Side-chain swaps in a minibinder for a YceI-like protein

The target is the lipid/polyisoprenoid-binding YceI-like domain-containing protein from Rhodococcus.

Target sequence: MTDMRTLRASDDNVLEVRTGVTGKASSMGHRLTLLMREWTATVSEKAGELIGVDVTVEVDSLTVTDGEGGVTPMFGPEKAMARSNALKTLHSKDFPTIHYVSTEVTGTDEGYRLTGTLTVHGTERPHTVDLRVARVQEQWRASFETTVTQTDFGIEPYSQMFGAMKVVDDVVVTFDAGL

Starting binder sequence: GLTEEEREAYSAAPLQYILDQKPVVLDYFKREYGMSEEEAERAYERKKRRYMRAVRKALREIQ

In silico complex, binder last:
């Protein structure tokens, strides 16, 4: 018997992206934390084991929650500017969703290894995620950290000052949610 | 360190950035702070001046 559950973004179910800055003027750029506020994950299981995951993320739900470094603090207007720039870089009007669908799920000592297809910016790439599943105070939680390389998806990392201040090509994606 | 010519060239991109983002900043001021159009324009100009001052200071300090 295959069971299906839907997880959604919430205060307890968090999907974040962290970006870095490189170059000789990197201190002038902000290292951002982005929260994806709208997503759904369909989780399939059989005999108590994870067998499939299908995730859709709304790109326009991106919110800048924090920024380290830079020449100014990240107050409301600065976060709004950074969000606008991020959406432009992602061409969110042309590519409004990010999608991940697993093609293979294999058990590991700490949870599962997901193999599947990640679609970002209209480009599909194979992507493997190591999902950790652990019990915390009688609640099962799933988490992962993975790296996504922007240029693999045809995204030009944001750059200023002839490359002296450039967003690092690899971005770090983290997930933590209740099951 | 940067030469004077490099500092001028490097400041052009941050300037263009905050100019391009003017509609976003004005909308934020009007929506979130309840400013009139005229108040939002003045607040944006103050923010732009402070931002560019910080940019130029940072550029002088690059090794």
């Amino acid at each position: 018997m295959t069971d299906m559950r839907t997880l959604r973004a919430s205060d307890d179910n968090v999907l974040e992206v962290r970006t870095g800055v490189t170059g000789k003027a990197s201190s002038m750029g902000h290292r951002l934390t982005l929260l994806m506020r709208e997503w759904t994950a369909t989780v399939s299981e059989k005999a108590g084991e994870l067998i499939g995951v299908d995730v859709t993320v709304e790109v326009d739900s991106l919110t800048v929650t924090d920024g380290e470094g830079g020449v100014t603090p990240m107050f409301g207007p600065e976060k709004a500017m950074a969000r606008s720039n991020a959406l432009k870089t992602l061409h969110s009007k042309d590519f409004p969703t990010i999608h991940y669908v697993s093609t293979e799920v294999t058990g590991t000592d700490e949870g599962y290894r997901l193999t599947g297809t990640l679609t970002v910016h209209g480009t599909e790439r194979p992507h493997t995620v190591d999902l950790r599943v652990a019990r915390v105070q009688e609640q099962w939680r799933a988490s992962f950290e993975t790296t996504v390389t922007q240029t693999d998806f045809g995204i030009e990392p944001y750059s200023q000052m002839f490359g002296a201040m450039k967003v690092v090509d690899d971005v770090v994606v983290t997930f933590d949610a209740g099951l | 360190g940067l030469t004077e010519e490099e500092r001028e060239a490097y400041s052009a991109a941050p300037l263009q950035y905050i100019l391009d983002q003017k509609p976003v900043v004005l909308d934020y001021f009007k929506r979130e702070y309840g400013m009139s159009e005229e108040e939002a324009e003045r607040a944006y100009e103050r923010k732009k001046r402070r931002y560019m001052r910080a940019v130029r200071k940072a550029l002088r300090e690059i090794q």

Every structure and outcome here is computed; none comes from measurement.

The first mutant makes three swaps in the binder, Tyr10Trp, Tyr17Arg and Phe29Tyr, and comes out behind the starting design in the prediction. Trp10 keeps the old ring's contacts with target Met161, Phe162 and Ala164, and Tyr29 stays against target Pro77. Position 17 changes partners, leaving target Met81 and Asn85 to hydrogen-bond with Tyr158. That may be a poor exchange, though the swaps cannot be judged separately.

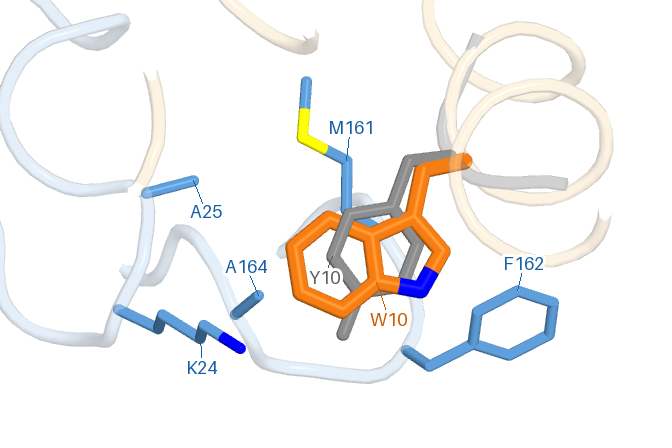
Tyr10Trp, with the old side chain gray, the new one orange, and target residues including Met161, Phe162 and Ala164 blue. Dashes in these pictures mark polar contacts in a single prediction; the description keeps to bonds found in a majority of the models.

With Tyr28Phe, Phe29Ile and Val55Phe, the modelled interface deteriorates sharply. Phe28 still covers target Gly76 and Pro77 and adds Ala80, but Ile29 hardly reaches the proline. Phe55 presses against target Met28, Val71 and Met161, where valine made little contact. Aromatic rings stack well on proline, so losing one may hurt, as may crowding at position 55.

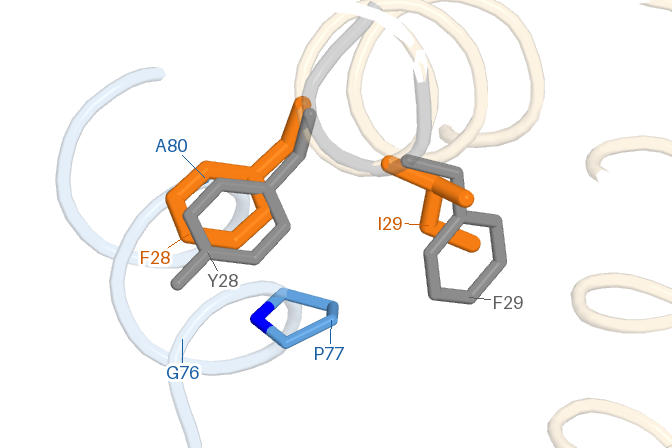
Tyr28Phe and Phe29Ile beside target Gly76, Pro77 and Ala80.

The combination of Tyr10His, Tyr51Gln and Ala58Leu is strongly disfavored by the calculation. The original residues meet nonpolar target surfaces at Met161, Val71 and Met28, respectively. The mutant cannot be placed reliably on the target, so there are no new contacts to interpret.

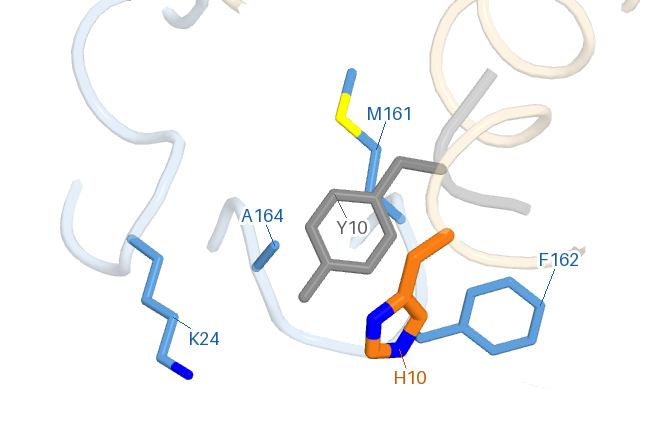
Tyr10His near target Lys24, Met161, Phe162 and Ala164.

A mutant carrying Tyr28Phe, Val55Tyr and Ala58Lys falls far behind in the prediction. Phe28 again adds target Ala80. Tyr55 and Lys58 both lean on target Met28 and Val71, while binder Ala13 and Pro14 lose target Gln160 and Met161. Extra bulk on the binder's second helix may disturb the seating of its first.

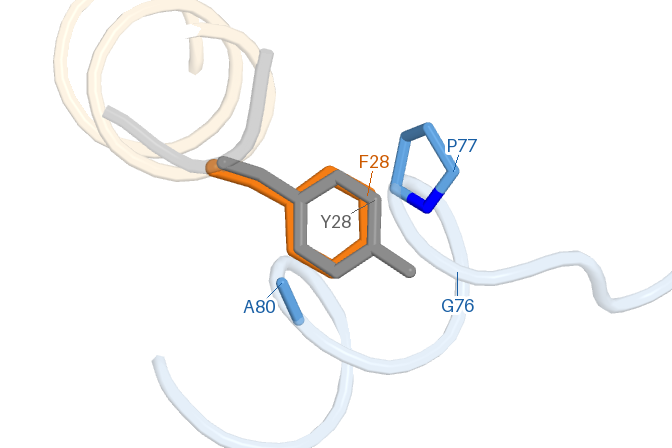
Tyr28Phe with target Gly76, Pro77 and Ala80.

Ala9Leu, Phe29Leu and Ala54Lys together make the modelled interface deteriorate greatly. Leu9 and Lys54 merely retain the alanines' target partners, Phe162 and Val71. Leu29, like isoleucine before it, only grazes target Pro77, again suggesting that this position needs a ring.

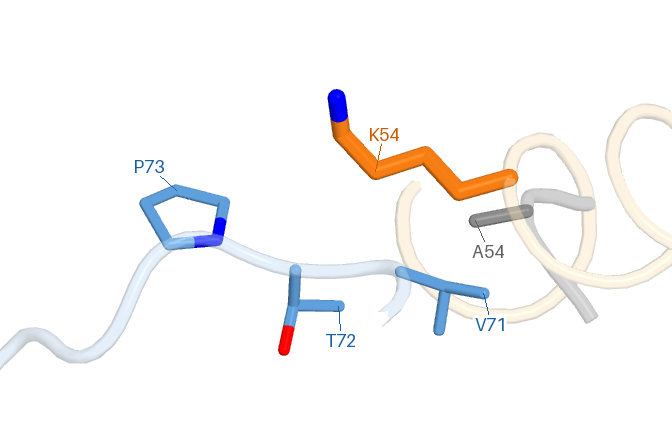
Ala54Lys beside target Val71, Thr72 and Pro73.

The mutant with Lys47Phe, Ala58Gly and Gln63Leu comes out ahead in the prediction. Phe47 gives up lysine's salt bridge to target Glu78, but still lies against Pro77 and Glu78 and now reaches Met81. Covering that methionine may be worth more than the charge pair. Gly58 eases away from target Met28, and position 63 has no lasting contact before or after. Binder Tyr17 and Gln21 also gain hydrogen bonds to target Asn85. All three swaps are carried forward as the running best.

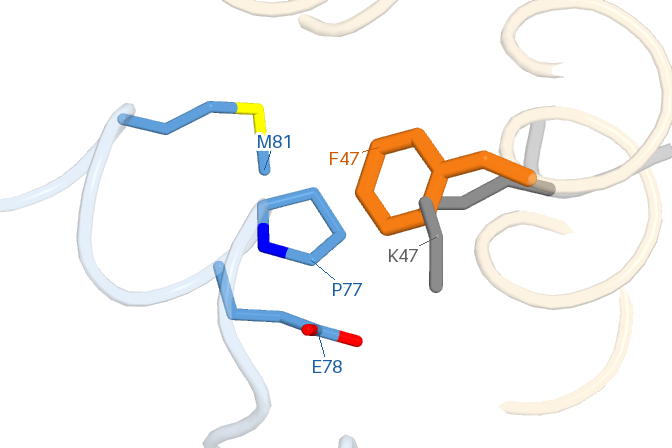
Lys47Phe with target Pro77, Glu78 and Met81.

On this background, Tyr10Trp, Arg50Lys and Tyr51Asn are disfavored by the calculation. Trp10 adds target Lys24 and Ala25, but binder Glu6 loses its salt bridge to that lysine. Lys50 drops the bridge that arginine makes to target Glu78. Asn51 hydrogen-bonds to that glutamate but lets go of target Met81, plausibly sacrificing useful nonpolar contact.

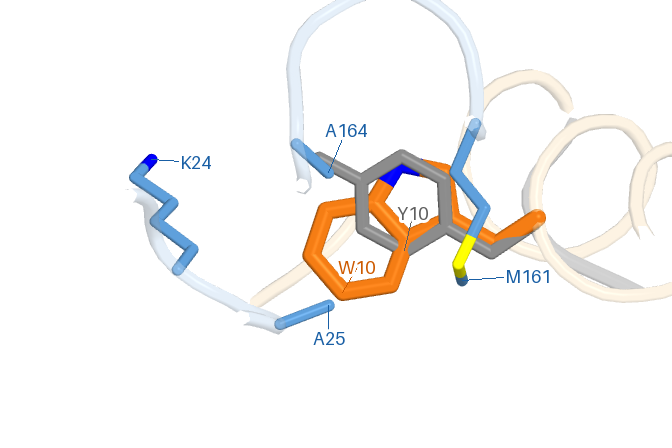
Tyr10Trp among target Lys24, Ala25, Met161 and Ala164.

With Pro14Asn, Val25Leu and Phe29Tyr, the modelled interface improves. Valine touched only target Met81, whereas the longer leucine spans Pro77 and Met81. Tyr29 keeps a ring on the proline, and Asn14 just brushes target Met161. Fuller nonpolar packing may help, as may removing a proline from the binder's first helix. This mutant becomes the running best, with all three swaps kept.

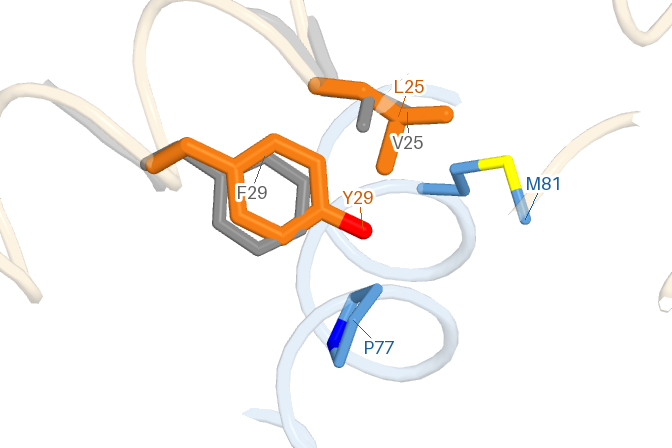
Val25Leu and Phe29Tyr beside target Pro77 and Met81.

Ala9Thr, Tyr17Asn and Leu25Met put the next mutant behind in the prediction. Thr9 makes fuller contact with target Phe162, and Met25 keeps leucine's partners. The short Asn17, however, loses tyrosine's hydrogen bond to target Asn85, and binder Ile18 parts from target Met81. These losses may outweigh the new hydrogen bonds from binder Gln21.

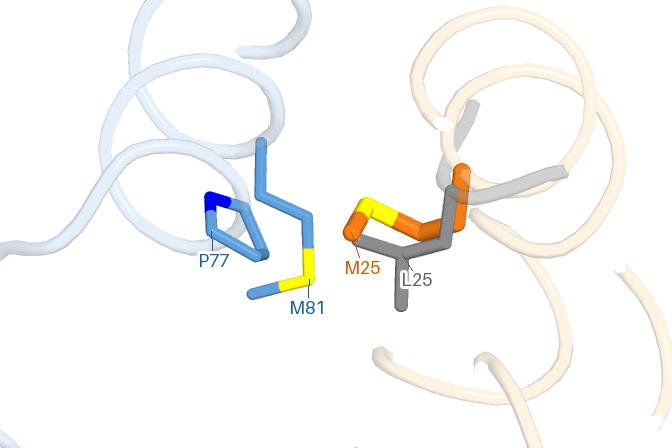
Leu25Met with target Pro77 and Met81.

When Tyr28Ser, Phe47Arg and Ala54Gly are combined, the modelled interface deteriorates. Serine scarcely reaches the target surface of Gly76, Pro77 and Ala80 that tyrosine covered. Arg47 forms a salt bridge with target Glu78 but abandons Met81, and position 54 remains marginal. The charge pair apparently cannot make up for two lost rings.

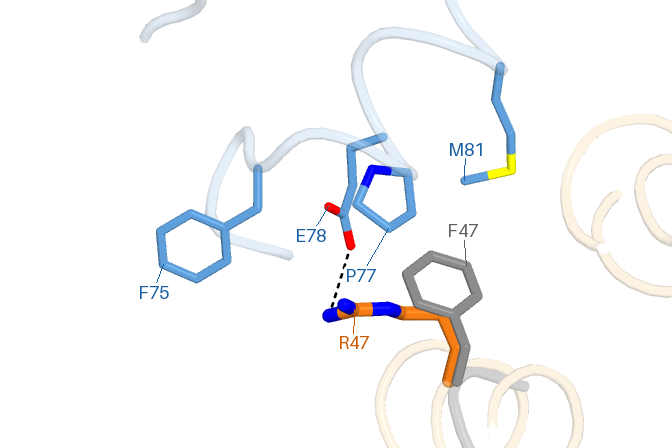
Phe47Arg near target Pro77, Glu78 and Met81.

Tyr10Leu, Tyr51Leu and Leu59Trp are, as a set, heavily disfavored by the calculation. Leu10 loses target Phe162 and Leu51 loses target Met81, suggesting that nonpolar character without tyrosine's reach is insufficient. Trp59 keeps target Met28 and adds Met161, while nearby binder Ile62 separates from target Ala25.

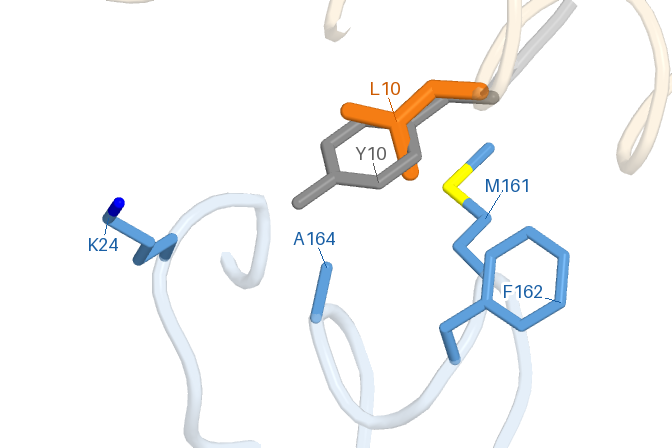
Tyr10Leu beside target Met161, Phe162 and Ala164.

The mutant bearing Tyr17Gln, Leu25Arg and Val55Phe trails the running best in the prediction. Gln17 trades the hydrogen bond to target Asn85 for bonds to Tyr158 and Gln160. Arg25 pairs with target Glu78, and Phe55 spreads from target Met28 onto neighbors including Val71 and Met161. Yet binder Phe47 loses target Pro77 and Glu78, so the new contacts may displace more useful ones.

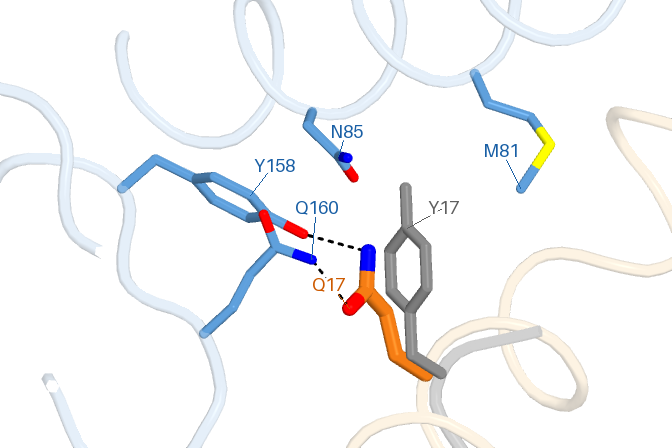
Tyr17Gln among target Met81, Asn85, Tyr158 and Gln160.

After Tyr28Val, Tyr51Ser and Ala54Gln, the modelled interface deteriorates severely. Val28 retains only a glancing contact with target Ala80, and Ser51 leaves target Met81 and hardly meets Thr72. Gln54 does settle against that threonine, but this seems poor compensation for two tyrosines.

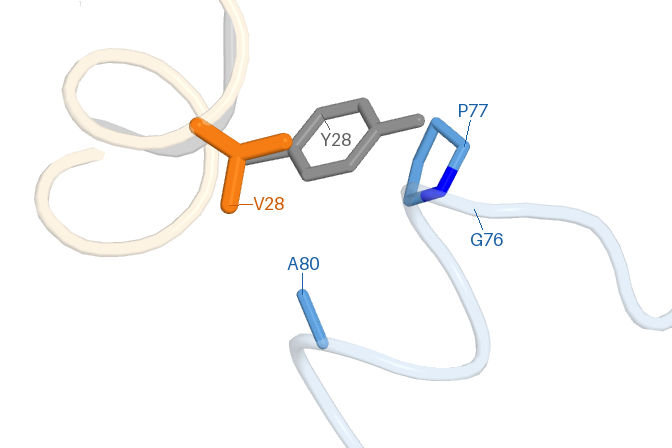
Tyr28Val near target Gly76, Pro77 and Ala80.

Tyr28Ala, Tyr51His and Gly58His leave the design far behind in the prediction. Ala28 and His51 surrender most of the tyrosines' contacts. His58, where glycine made almost none, hydrogen-bonds to target Ser27 and rests on Met28 and Val71, while binder Ile62 loses that methionine. Missing tyrosines and added bulk could both contribute.

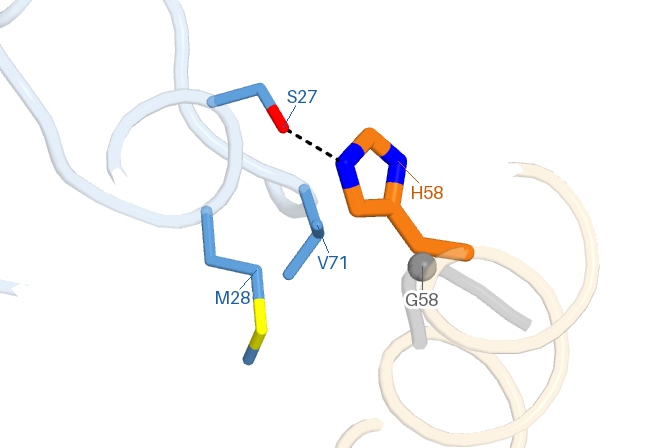
Gly58His with target Ser27, Met28 and Val71.

A mutant with Tyr28Val, Phe47Arg and Ile62Tyr is disfavored by the calculation. Val28 withdraws from target Gly76 and Pro77, and Arg47 again exchanges target Met81 for a salt bridge to Glu78. Tyr62 meets target Val71 instead of Ala25 and Met28. Thinner nonpolar coverage of both patches is a likely cause.

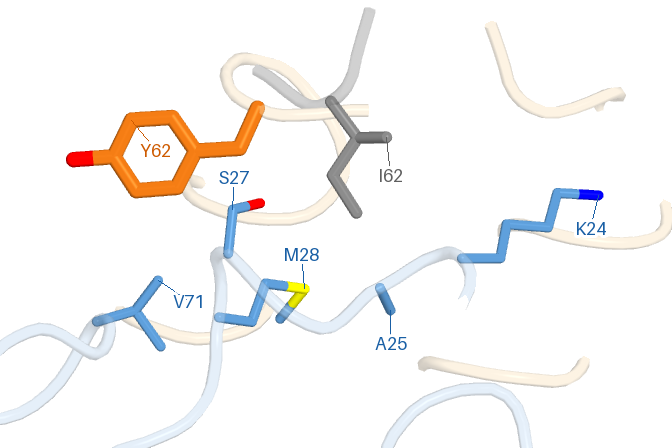
Ile62Tyr near target Ala25, Met28 and Val71.

With Leu2Arg, Tyr10His and Arg50Met, the modelled interface deteriorates. Arg2 loses leucine's contact with target Lys24, perhaps through repulsion between like charges. His10 holds target Met161 and Phe162 but not Ala164, and the uncharged Met50 cannot keep the salt bridge to target Glu78.

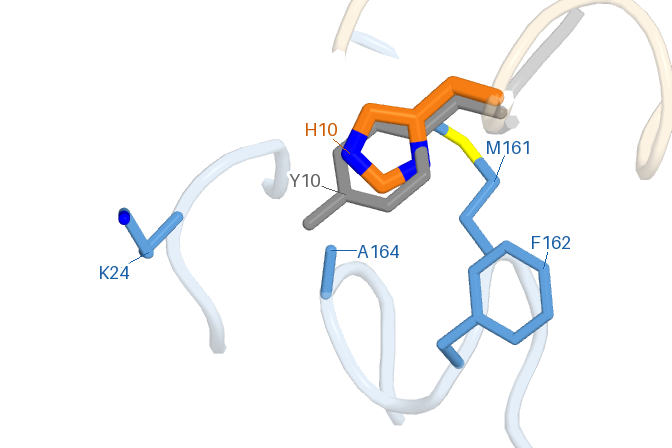
Tyr10His beside target Lys24, Met161, Phe162 and Ala164.

Glu8Arg, Tyr28His and Tyr33Glu come out about level with the running best in the prediction and are not kept. Position 8 stays clear of the target, and Glu33 only skims target Pro77. His28 preserves tyrosine's contacts with target Gly76, Pro77 and Ala80, suggesting that another flat ring can serve where serine, valine and alanine fall short.

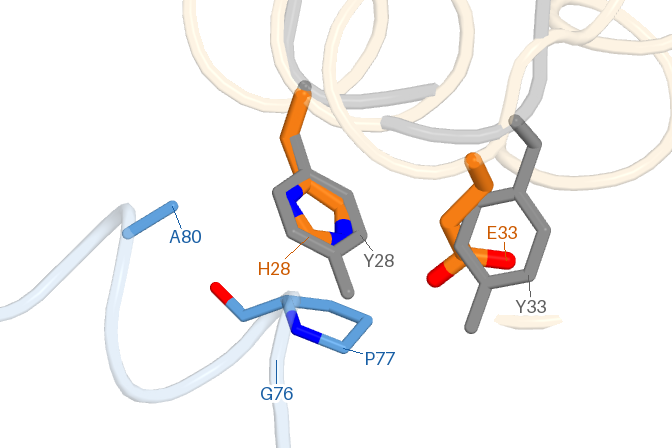
Tyr28His and Tyr33Glu with target Gly76, Pro77 and Ala80.

Ile18Met, Tyr29Phe and Arg50Gln leave the modelled interface essentially unchanged, and the running best stands. Met18 takes over isoleucine's contact with target Met81, and Phe29 sits on target Pro77 without the hydroxyl. Gln50 loses the salt bridge to target Glu78, which hints that the bridge is dispensable and that earlier mutants at position 50 suffered from their other swaps.

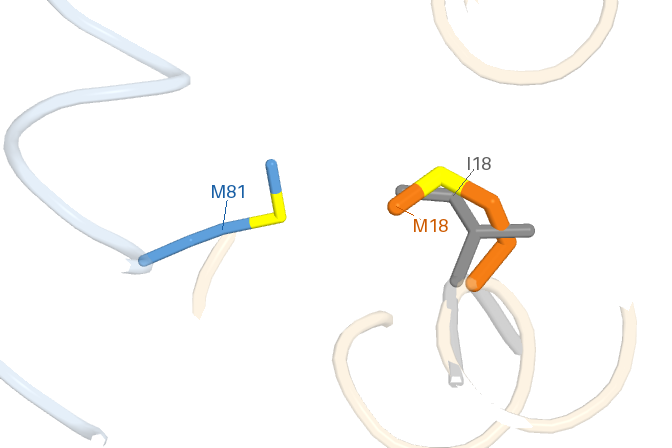
Ile18Met beside target Met81.

The best design overall carries Pro14Asn, Val25Leu, Phe29Tyr, Lys47Phe, Ala58Gly and Gln63Leu. It comes out far ahead of the start in the prediction, and its interface is modelled with confidence.

Final binder sequence: GLTEEEREAYSAANLQYILDQKPVLLDYYKREYGMSEEEAERAYERFKRRYMRAVRKGLREIL

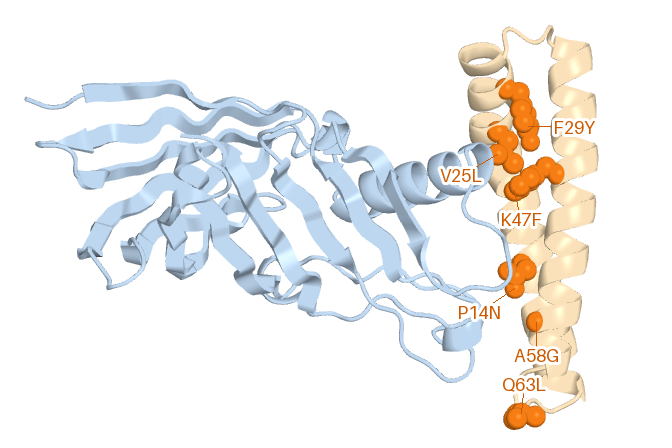
The final complex, with the target pale blue, the binder pale orange and side chains that differ from the start as orange spheres.

Because the swaps come in groups, the preferences of single positions are inferences. The predictions chiefly favor nonpolar coverage of the target helix bearing Pro77, Ala80 and Met81. The binder supplies it with leucine at 25, phenylalanine at 47, isoleucine or methionine at 18, tyrosine or histidine at 28, and tyrosine or phenylalanine at 29. Around this center, they favor binder Tyr51 against target Thr72 and Met81, binder Tyr10 against target Met161, Phe162 and Ala164, and hydrogen bonds from binder Tyr17 and Gln21 to target Asn85.

Near target Met28, the predictions favor keeping the binder's aliphatic Val55, Leu59 and Ile62, with a very small residue at 58. They disfavor designs with bulk at 55 or 58, without rings at 28 or 29, or with replacements for the tyrosines at 10, 17 and 51, as well as those that gain a salt bridge to target Glu78 at the expense of packing around Pro77 and Met81.